Interviewer: The binder covers a largely helical surface, edged by loops, on a ryanodine receptor Ryr domain-containing protein.

The target sequence is: MNQNIELIAKVCHSVNKAYCESINDFSQVDWEDAPEWQVDSAINGVKYHLENDVTPEQSHESWLKQKLEEGWVYGKEKDAELKTHPCIMRYDELPKRQQAKDKLFKSVVDSFKGQQHV

The starting nanobody is: QVQLQESGGGLVQAGGSLRLSCAASGTNFKYLVMGWYRQAPGKERELVAGIGGLGSTDYADSVKSRFTISRDNAKNTVYLQMNSLKPEDTAVYYCAAALPWRFDYDYWGQGTQVTVSS

The two are predicted to dock like this:
């Protein structure tokens, strides 16, 4: 892999910010102003998707399986003591805005993987 | 799937030290965002310290300079070094993990009790 991982992470961040603004969410800052944890998370998320071919649905369903086995149930608020979580549902039942953010992230990363295909 | 197991809790006198460990099993440890949370009786669970996959750290104000989070990716383990312990640090301490970029997919350990006597 000969990609600039930080550049890919910056593109992912910028695309997410633009998507958020399209749905009236102005909470995202420019990449240059992002806190260290957000930069770390974006770069590491790019690395994860470059090194693993896992779709957002596969990640969700794998997590969901474990949560159900541990006795977690749907709840409007996340609460680890009560074992409630708002994402305890099948992937296709998640809000479309959540699905979109994850699909956009992976789609950007996959576009840079395409530079390696012959 | 991610399984987390805490250890190192116990009874300690004020001013003393403890080191908590969290062993992770499953895949993808190096990509996970790891954290320590604590919950005292009658209180909400609160973040104590977090560490990203690239090593960025964050600490609650109440524990800054006294606690240090670290990780060893070769051993799939995250640590919390707790120095200068106070009775108000008494709580159940939980190890937590999340996938990078989208923290909705978290995983939790069973917790370990830390009791600081005056």

How do they meet?

Designer: CDR1 and CDR2 lie along the target helix running from Glu36 to Glu51, while CDR3 reaches across to the helices bearing Trp63 and Phe105. Numbering is sequential along each chain, with no antibody scheme. All structures and outcomes here are computed predictions, not measurements.

Interviewer: Suppose we put histidine in place of Leu54 in CDR2, and glutamine in place of Asp106 in CDR3. Is that an upgrade?

Designer: No, a large predicted downgrade. His54 keeps leucine's contacts and adds a hydrogen bond to the target's Lys47, but neutral Gln106 loses the salt bridge to the target's Lys78. Either replacement could be responsible.

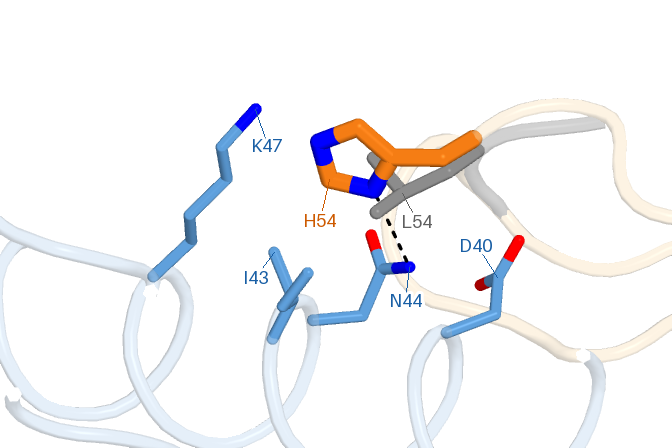
Histidine in place of Leu54 near Asp40, Ile43 and Lys47, with old side chains gray, new ones orange and target residues blue. Only one of the repeated predictions is pictured each time, with dashes for its possible hydrogen bonds; the description keeps to bonds found in a majority of the models.

Interviewer: How do tyrosine in place of Arg102 and asparagine in place of Tyr105, both in CDR3, change engagement?

Designer: They weaken predicted engagement. Tyr102 trades a salt bridge with the target's Asp102 for contact with its Phe105. Asn105 still touches the target's Trp63, but hydrogen-bonds to Ser59 instead of His60. Losing the ring against His60 may matter, though neither replacement is isolated.

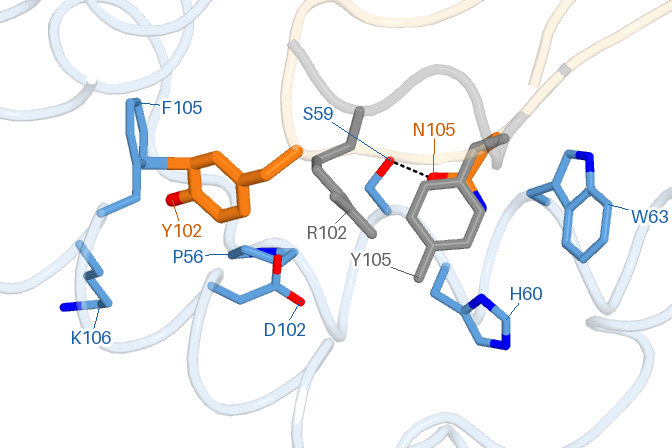
Tyrosine in place of Arg102 and asparagine in place of Tyr105, with the target's His60, Trp63, Asp102 and Phe105.

Interviewer: Is complex formation favoured by isoleucine in place of Asn28, in CDR1?

Designer: Favoured, in the prediction, and this design becomes the baseline. Asparagine rests against the target's Tyr48, whereas isoleucine only grazes it, so the contacts don't explain the gain.

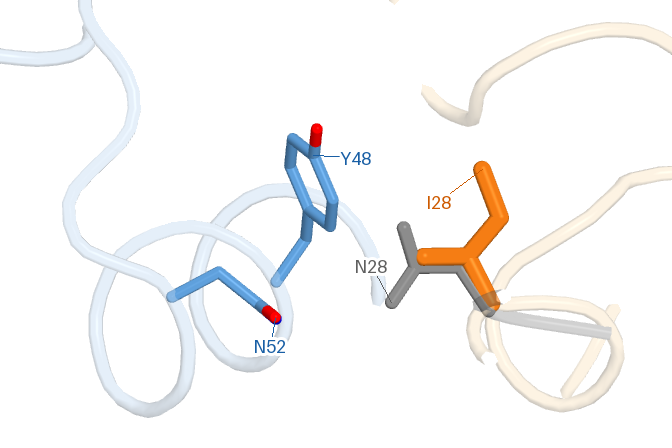
Isoleucine in place of Asn28, near the target's Tyr48 and Asn52.

Interviewer: Is the binder improved by valine in place of Gly53 and phenylalanine in place of Leu54?

Designer: It appears not; predicted binding worsens sharply, with no reliable pose. In the baseline, both CDR2 residues hydrogen-bond through their backbones to the target's Asp40. Such a close approach may leave little room for extra bulk.

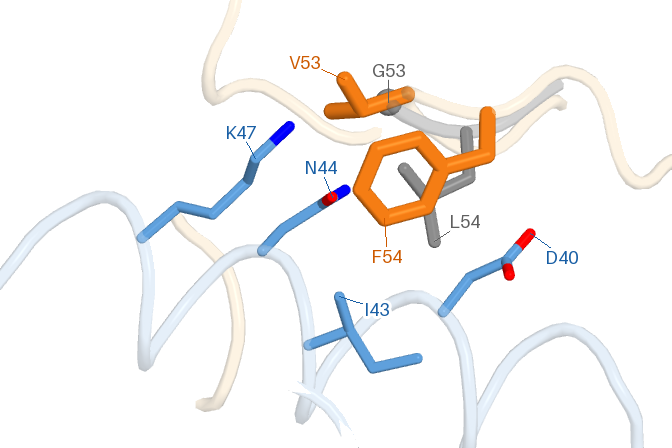
Valine in place of Gly53 and phenylalanine in place of Leu54, with the target's Asp40, Ile43 and Asn44.

Interviewer: Are threonine in place of Ser56 in CDR2 and tryptophan in place of Tyr107 in CDR3 worth keeping?

Designer: Yes, predicted binding improves, and both join the baseline. Threonine retains a hydroxyl and serine's hydrogen bonding to the target's Asp40. Trp107 keeps an aromatic ring against the target's Trp63 and gains a hydrogen bond to Gln66. That bond may help, but the credit belongs to the pair.

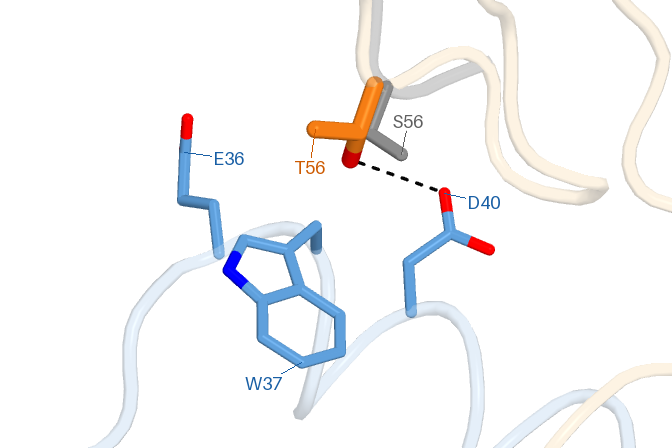
Threonine in place of Ser56, beside the target's Glu36, Trp37 and Asp40.

Interviewer: Would alanine in place of Asp106 be an upgrade?

Designer: No, a predicted downgrade. The backbone still hydrogen-bonds to the target's Trp63 and Lys67, but the salt bridge to Lys78 disappears, and the binder's Trp101 shifts. With this replacement made alone, I infer that the negative charge is useful beside those lysines.

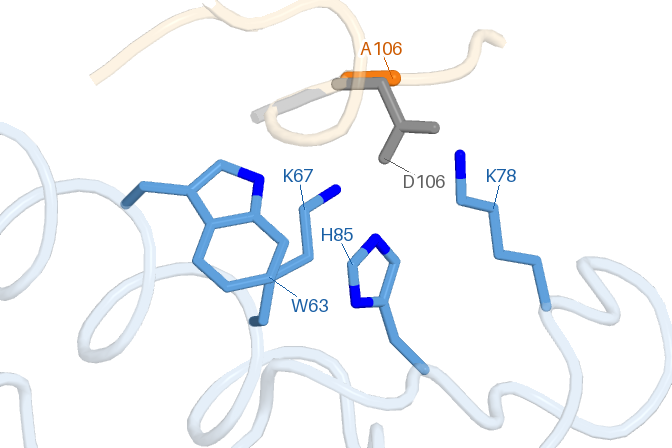
Alanine in place of Asp106, with the target's Trp63, Lys67 and Lys78.

Interviewer: How do arginine in place of Tyr31, in CDR1, and serine in place of Gly53 affect engagement?

Designer: They greatly weaken predicted engagement, leaving the placement uncertain. Tyr31 lies against the target's Lys47 and Tyr48 and hydrogen-bonds to Glu51. Arginine would bring positive charge near that lysine, while even serine might crowd the approach to Asp40. Either could contribute.

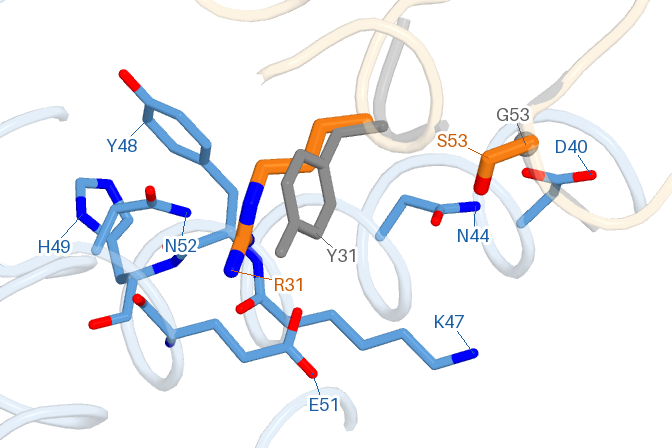
Arginine in place of Tyr31 and serine in place of Gly53, laid onto the earlier pose near the target's Asp40, Lys47, Tyr48 and Glu51.

Interviewer: Is complex formation favoured or disfavoured by glycine in place of Pro100 and methionine in place of Arg102, in CDR3?

Designer: Neither; the prediction is about level, so the baseline stays. Glycine gives up most of proline's contact with the target's Ser41, Asn44 and Gly45, and methionine cannot make the salt bridge. The binder's Trp101 moves onto the target's Asn44, Gly45 and Tyr48, perhaps compensating.

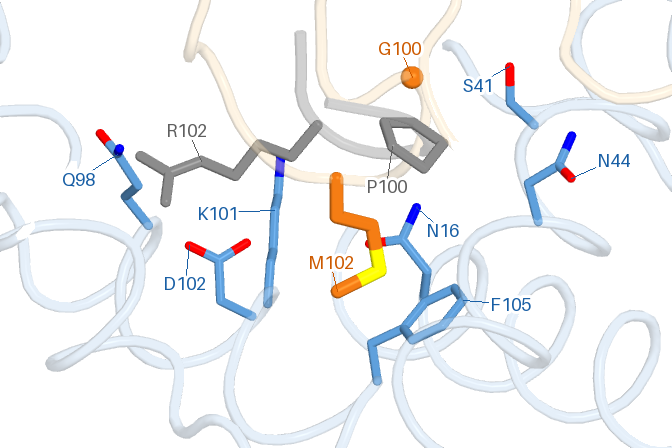
Glycine in place of Pro100 and methionine in place of Arg102, with the target's Ser41, Asn44 and Asp102.

Interviewer: Do phenylalanine in place of Trp101 and aspartate in place of Arg102 improve the binder?

Designer: It appears not; predicted binding hardly changes. The smaller ring still reaches the target's Asn16 and Phe105, though not Ala42 or Lys101. The new aspartate sits near the target's Asp102, with surprisingly little apparent cost for like charges.

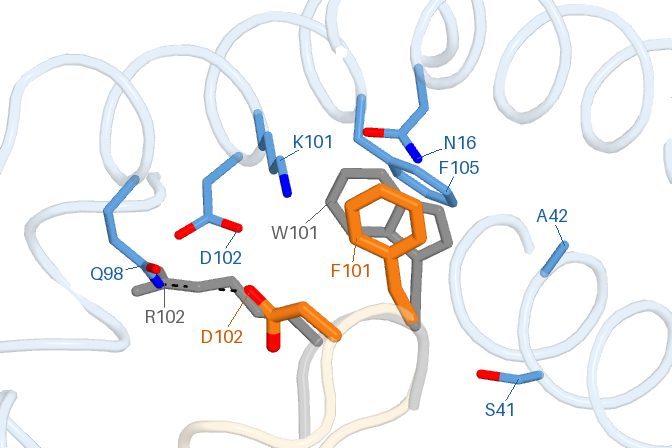
Phenylalanine in place of Trp101 and aspartate in place of Arg102, with the target's Asn16, Asp102 and Phe105.

Interviewer: Are proline in place of Leu54 and glycine in place of Asp106 worth adopting?

Designer: No, predicted binding declines steeply. Proline has no backbone NH to donate, and the backbone hydrogen bonds to the target's Asp40 vanish at binder positions 53, 54 and 56. Gly106 also forfeits the bridge to the target's Lys78, so both ends of the interface suffer.

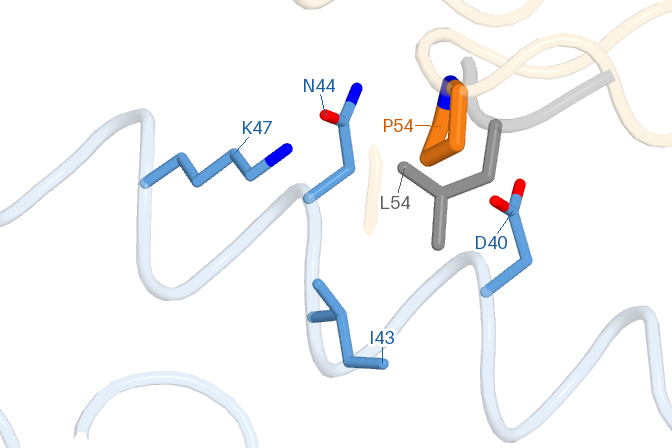
Proline in place of Leu54, beside the target's Asp40, Ile43 and Asn44.

Interviewer: Suppose aspartate in place of Arg102 comes alone. Is that an upgrade?

Designer: No, more of a wash in the prediction. The salt bridge to the target's Asp102 again becomes a meeting of like charges, suggesting that this bridge contributes little. It also suggests that the earlier Phe101 is tolerated, since the outcome is similar with or without it.

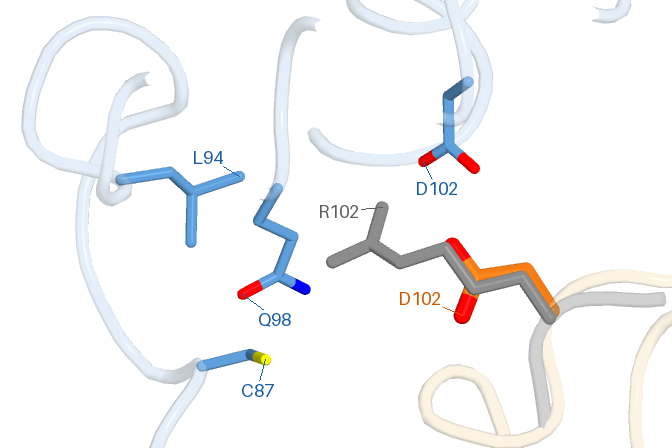
Aspartate in place of Arg102, near the target's Gln98 and Asp102.

Interviewer: How do asparagine in place of Gly53 and methionine in place of Trp107 change engagement?

Designer: Predicted engagement is far weaker, and no dependable pose emerges. Methionine lacks the ring that meets the target's Trp63 and the NH that can bond to Gln66. Asparagine adds bulk near the target's Asp40. Each design so far that replaces Gly53 loses a clear pose, though always with another replacement alongside.

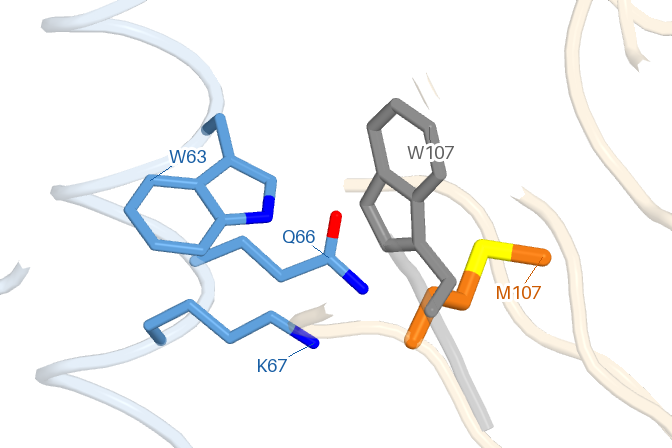
Methionine in place of Trp107, laid onto the earlier pose beside the target's Trp63, Gln66 and Lys67.

Interviewer: Is complex formation favoured by glycine in place of Pro100 with proline in place of Phe103, in CDR3?

Designer: Favoured, as modelled, and both enter the baseline. Pro103 gives up phenylalanine's contact with the target's Trp37 but makes a backbone hydrogen bond to Lys78. Gly100 only brushes the target's Ser41, and the binder's Trp101 again settles against Asn44, Gly45 and Tyr48. Moving the rigid proline along the loop may reshape it helpfully, but neither replacement appears alone.

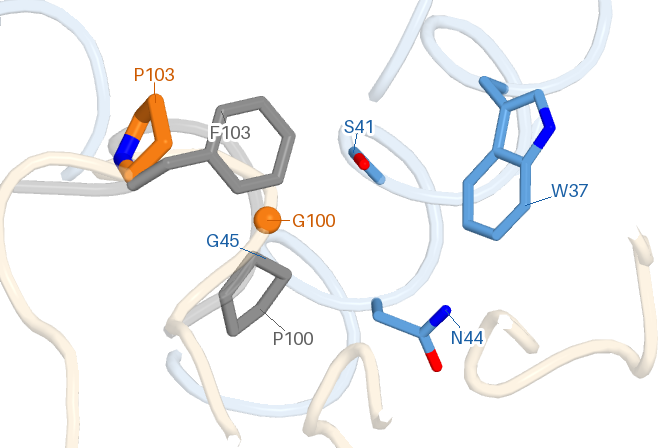
Glycine in place of Pro100 and proline in place of Phe103, with the target's Trp37, Ser41, Asn44 and Gly45.

Interviewer: Is this baseline improved by methionine in place of Arg102?

Designer: It appears not; predicted binding stays about the same. Arginine now hydrogen-bonds to the target's Ser59 and Pro56 backbone, besides bridging to its Asp102. Methionine loses those bonds but still touches Pro56 and Asp102, so the polar contacts seem dispensable.

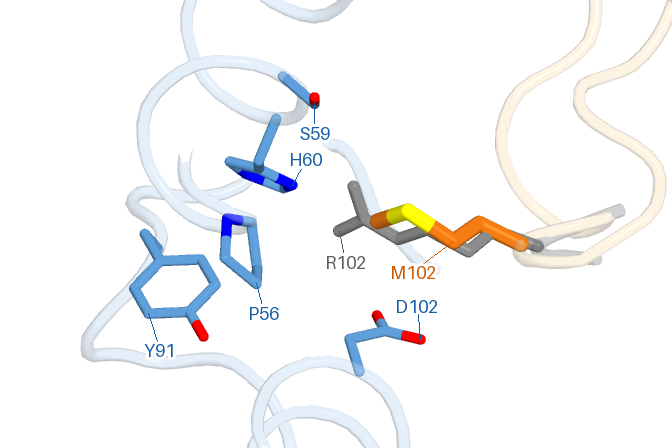
Methionine in place of Arg102, with the target's Pro56, Ser59 and Asp102.

Interviewer: Would tryptophan in place of Tyr105 and phenylalanine in place of Asp106 be worth keeping?

Designer: No, predicted binding declines. Both rings touch more of the target: Trp105 adds Pro56 and Ser59, while Phe106 lies against Trp63, Lys67, Trp72 and His85. Yet the bridge to Lys78 goes, as do backbone bonds from the binder's Pro103 and Asp104. Extra contact apparently fails to repay those losses.

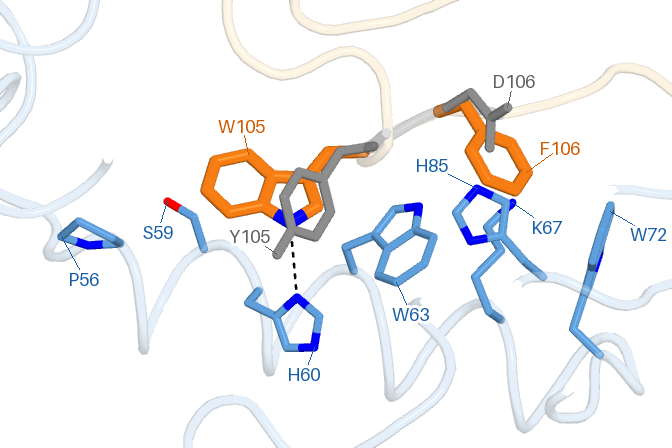
Tryptophan in place of Tyr105 and phenylalanine in place of Asp106, with the target's His60, Trp63, Lys67 and Trp72.

Interviewer: Would glutamate in place of Thr57, in CDR2, and isoleucine in place of Asp106 be an upgrade?

Designer: No, a large predicted downgrade. Neither residue at position 57 makes lasting contact with the target. Ile106 keeps its backbone bonds, but the target's Lys78 loses both the salt bridge and its bond to the binder's Pro103. That fits the alanine result, although an indirect effect of glutamate remains possible.

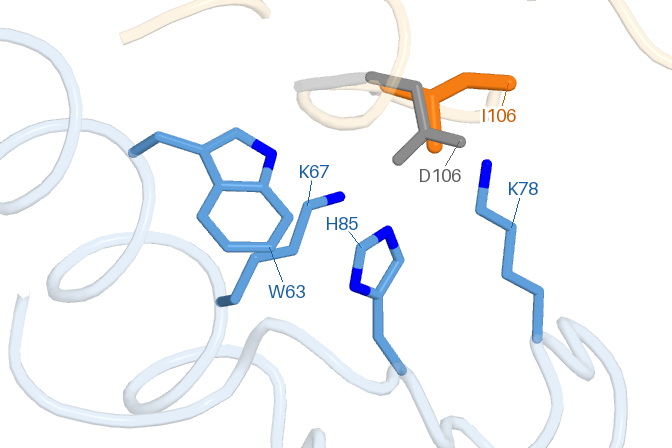
Isoleucine in place of Asp106, with the target's Trp63, Lys67 and Lys78.

Interviewer: Which design comes out best overall?

Designer: The one carrying Ile28, Thr56, Gly100, Pro103 and Trp107. It is predicted to bind far better than the start, with a confidently modelled interface.

Its sequence is: QVQLQESGGGLVQAGGSLRLSCAASGTIFKYLVMGWYRQAPGKERELVAGIGGLGTTDYADSVKSRFTISRDNAKNTVYLQMNSLKPEDTAVYYCAAALGWRPDYDWWGQGTQVTVSS

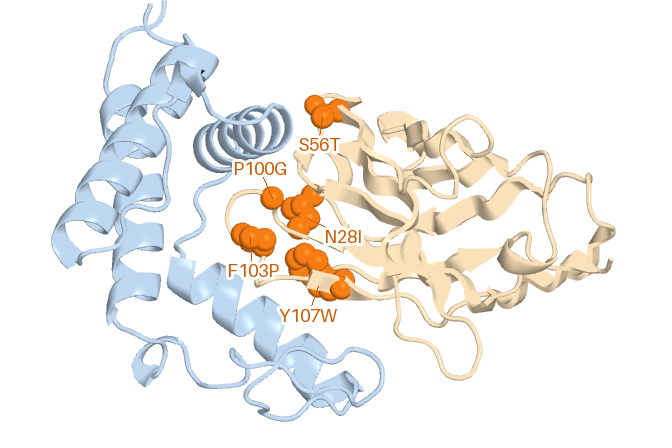
The final complex, with the target pale blue, the binder pale orange and side chains that differ from the start as orange spheres.

Interviewer: So what does this target want from a binder?

Designer: The predictions favour a close CDR2 backbone grip on the target's Asp40, with Gly53, Leu54 and a small hydroxyl side chain at 56. In CDR1, they favour isoleucine at 28 and retain Tyr31 against the target's Tyr48 and Glu51.

In CDR3, they favour aspartate at 106, facing the target's Lys78, flanked by Tyr105 and Trp107 against its Trp63. Gly100 and Pro103 work as a pair, with an aromatic ring at 101 reaching the target's Phe105. Binder position 102 is permissive, accepting arginine, methionine or aspartate.

They argue most directly against removing the charge at 106. On evidence from paired replacements, they also discourage a side chain at 53, proline or a bulky ring at 54, and losing the aromatic rings at 31, 105 or 107.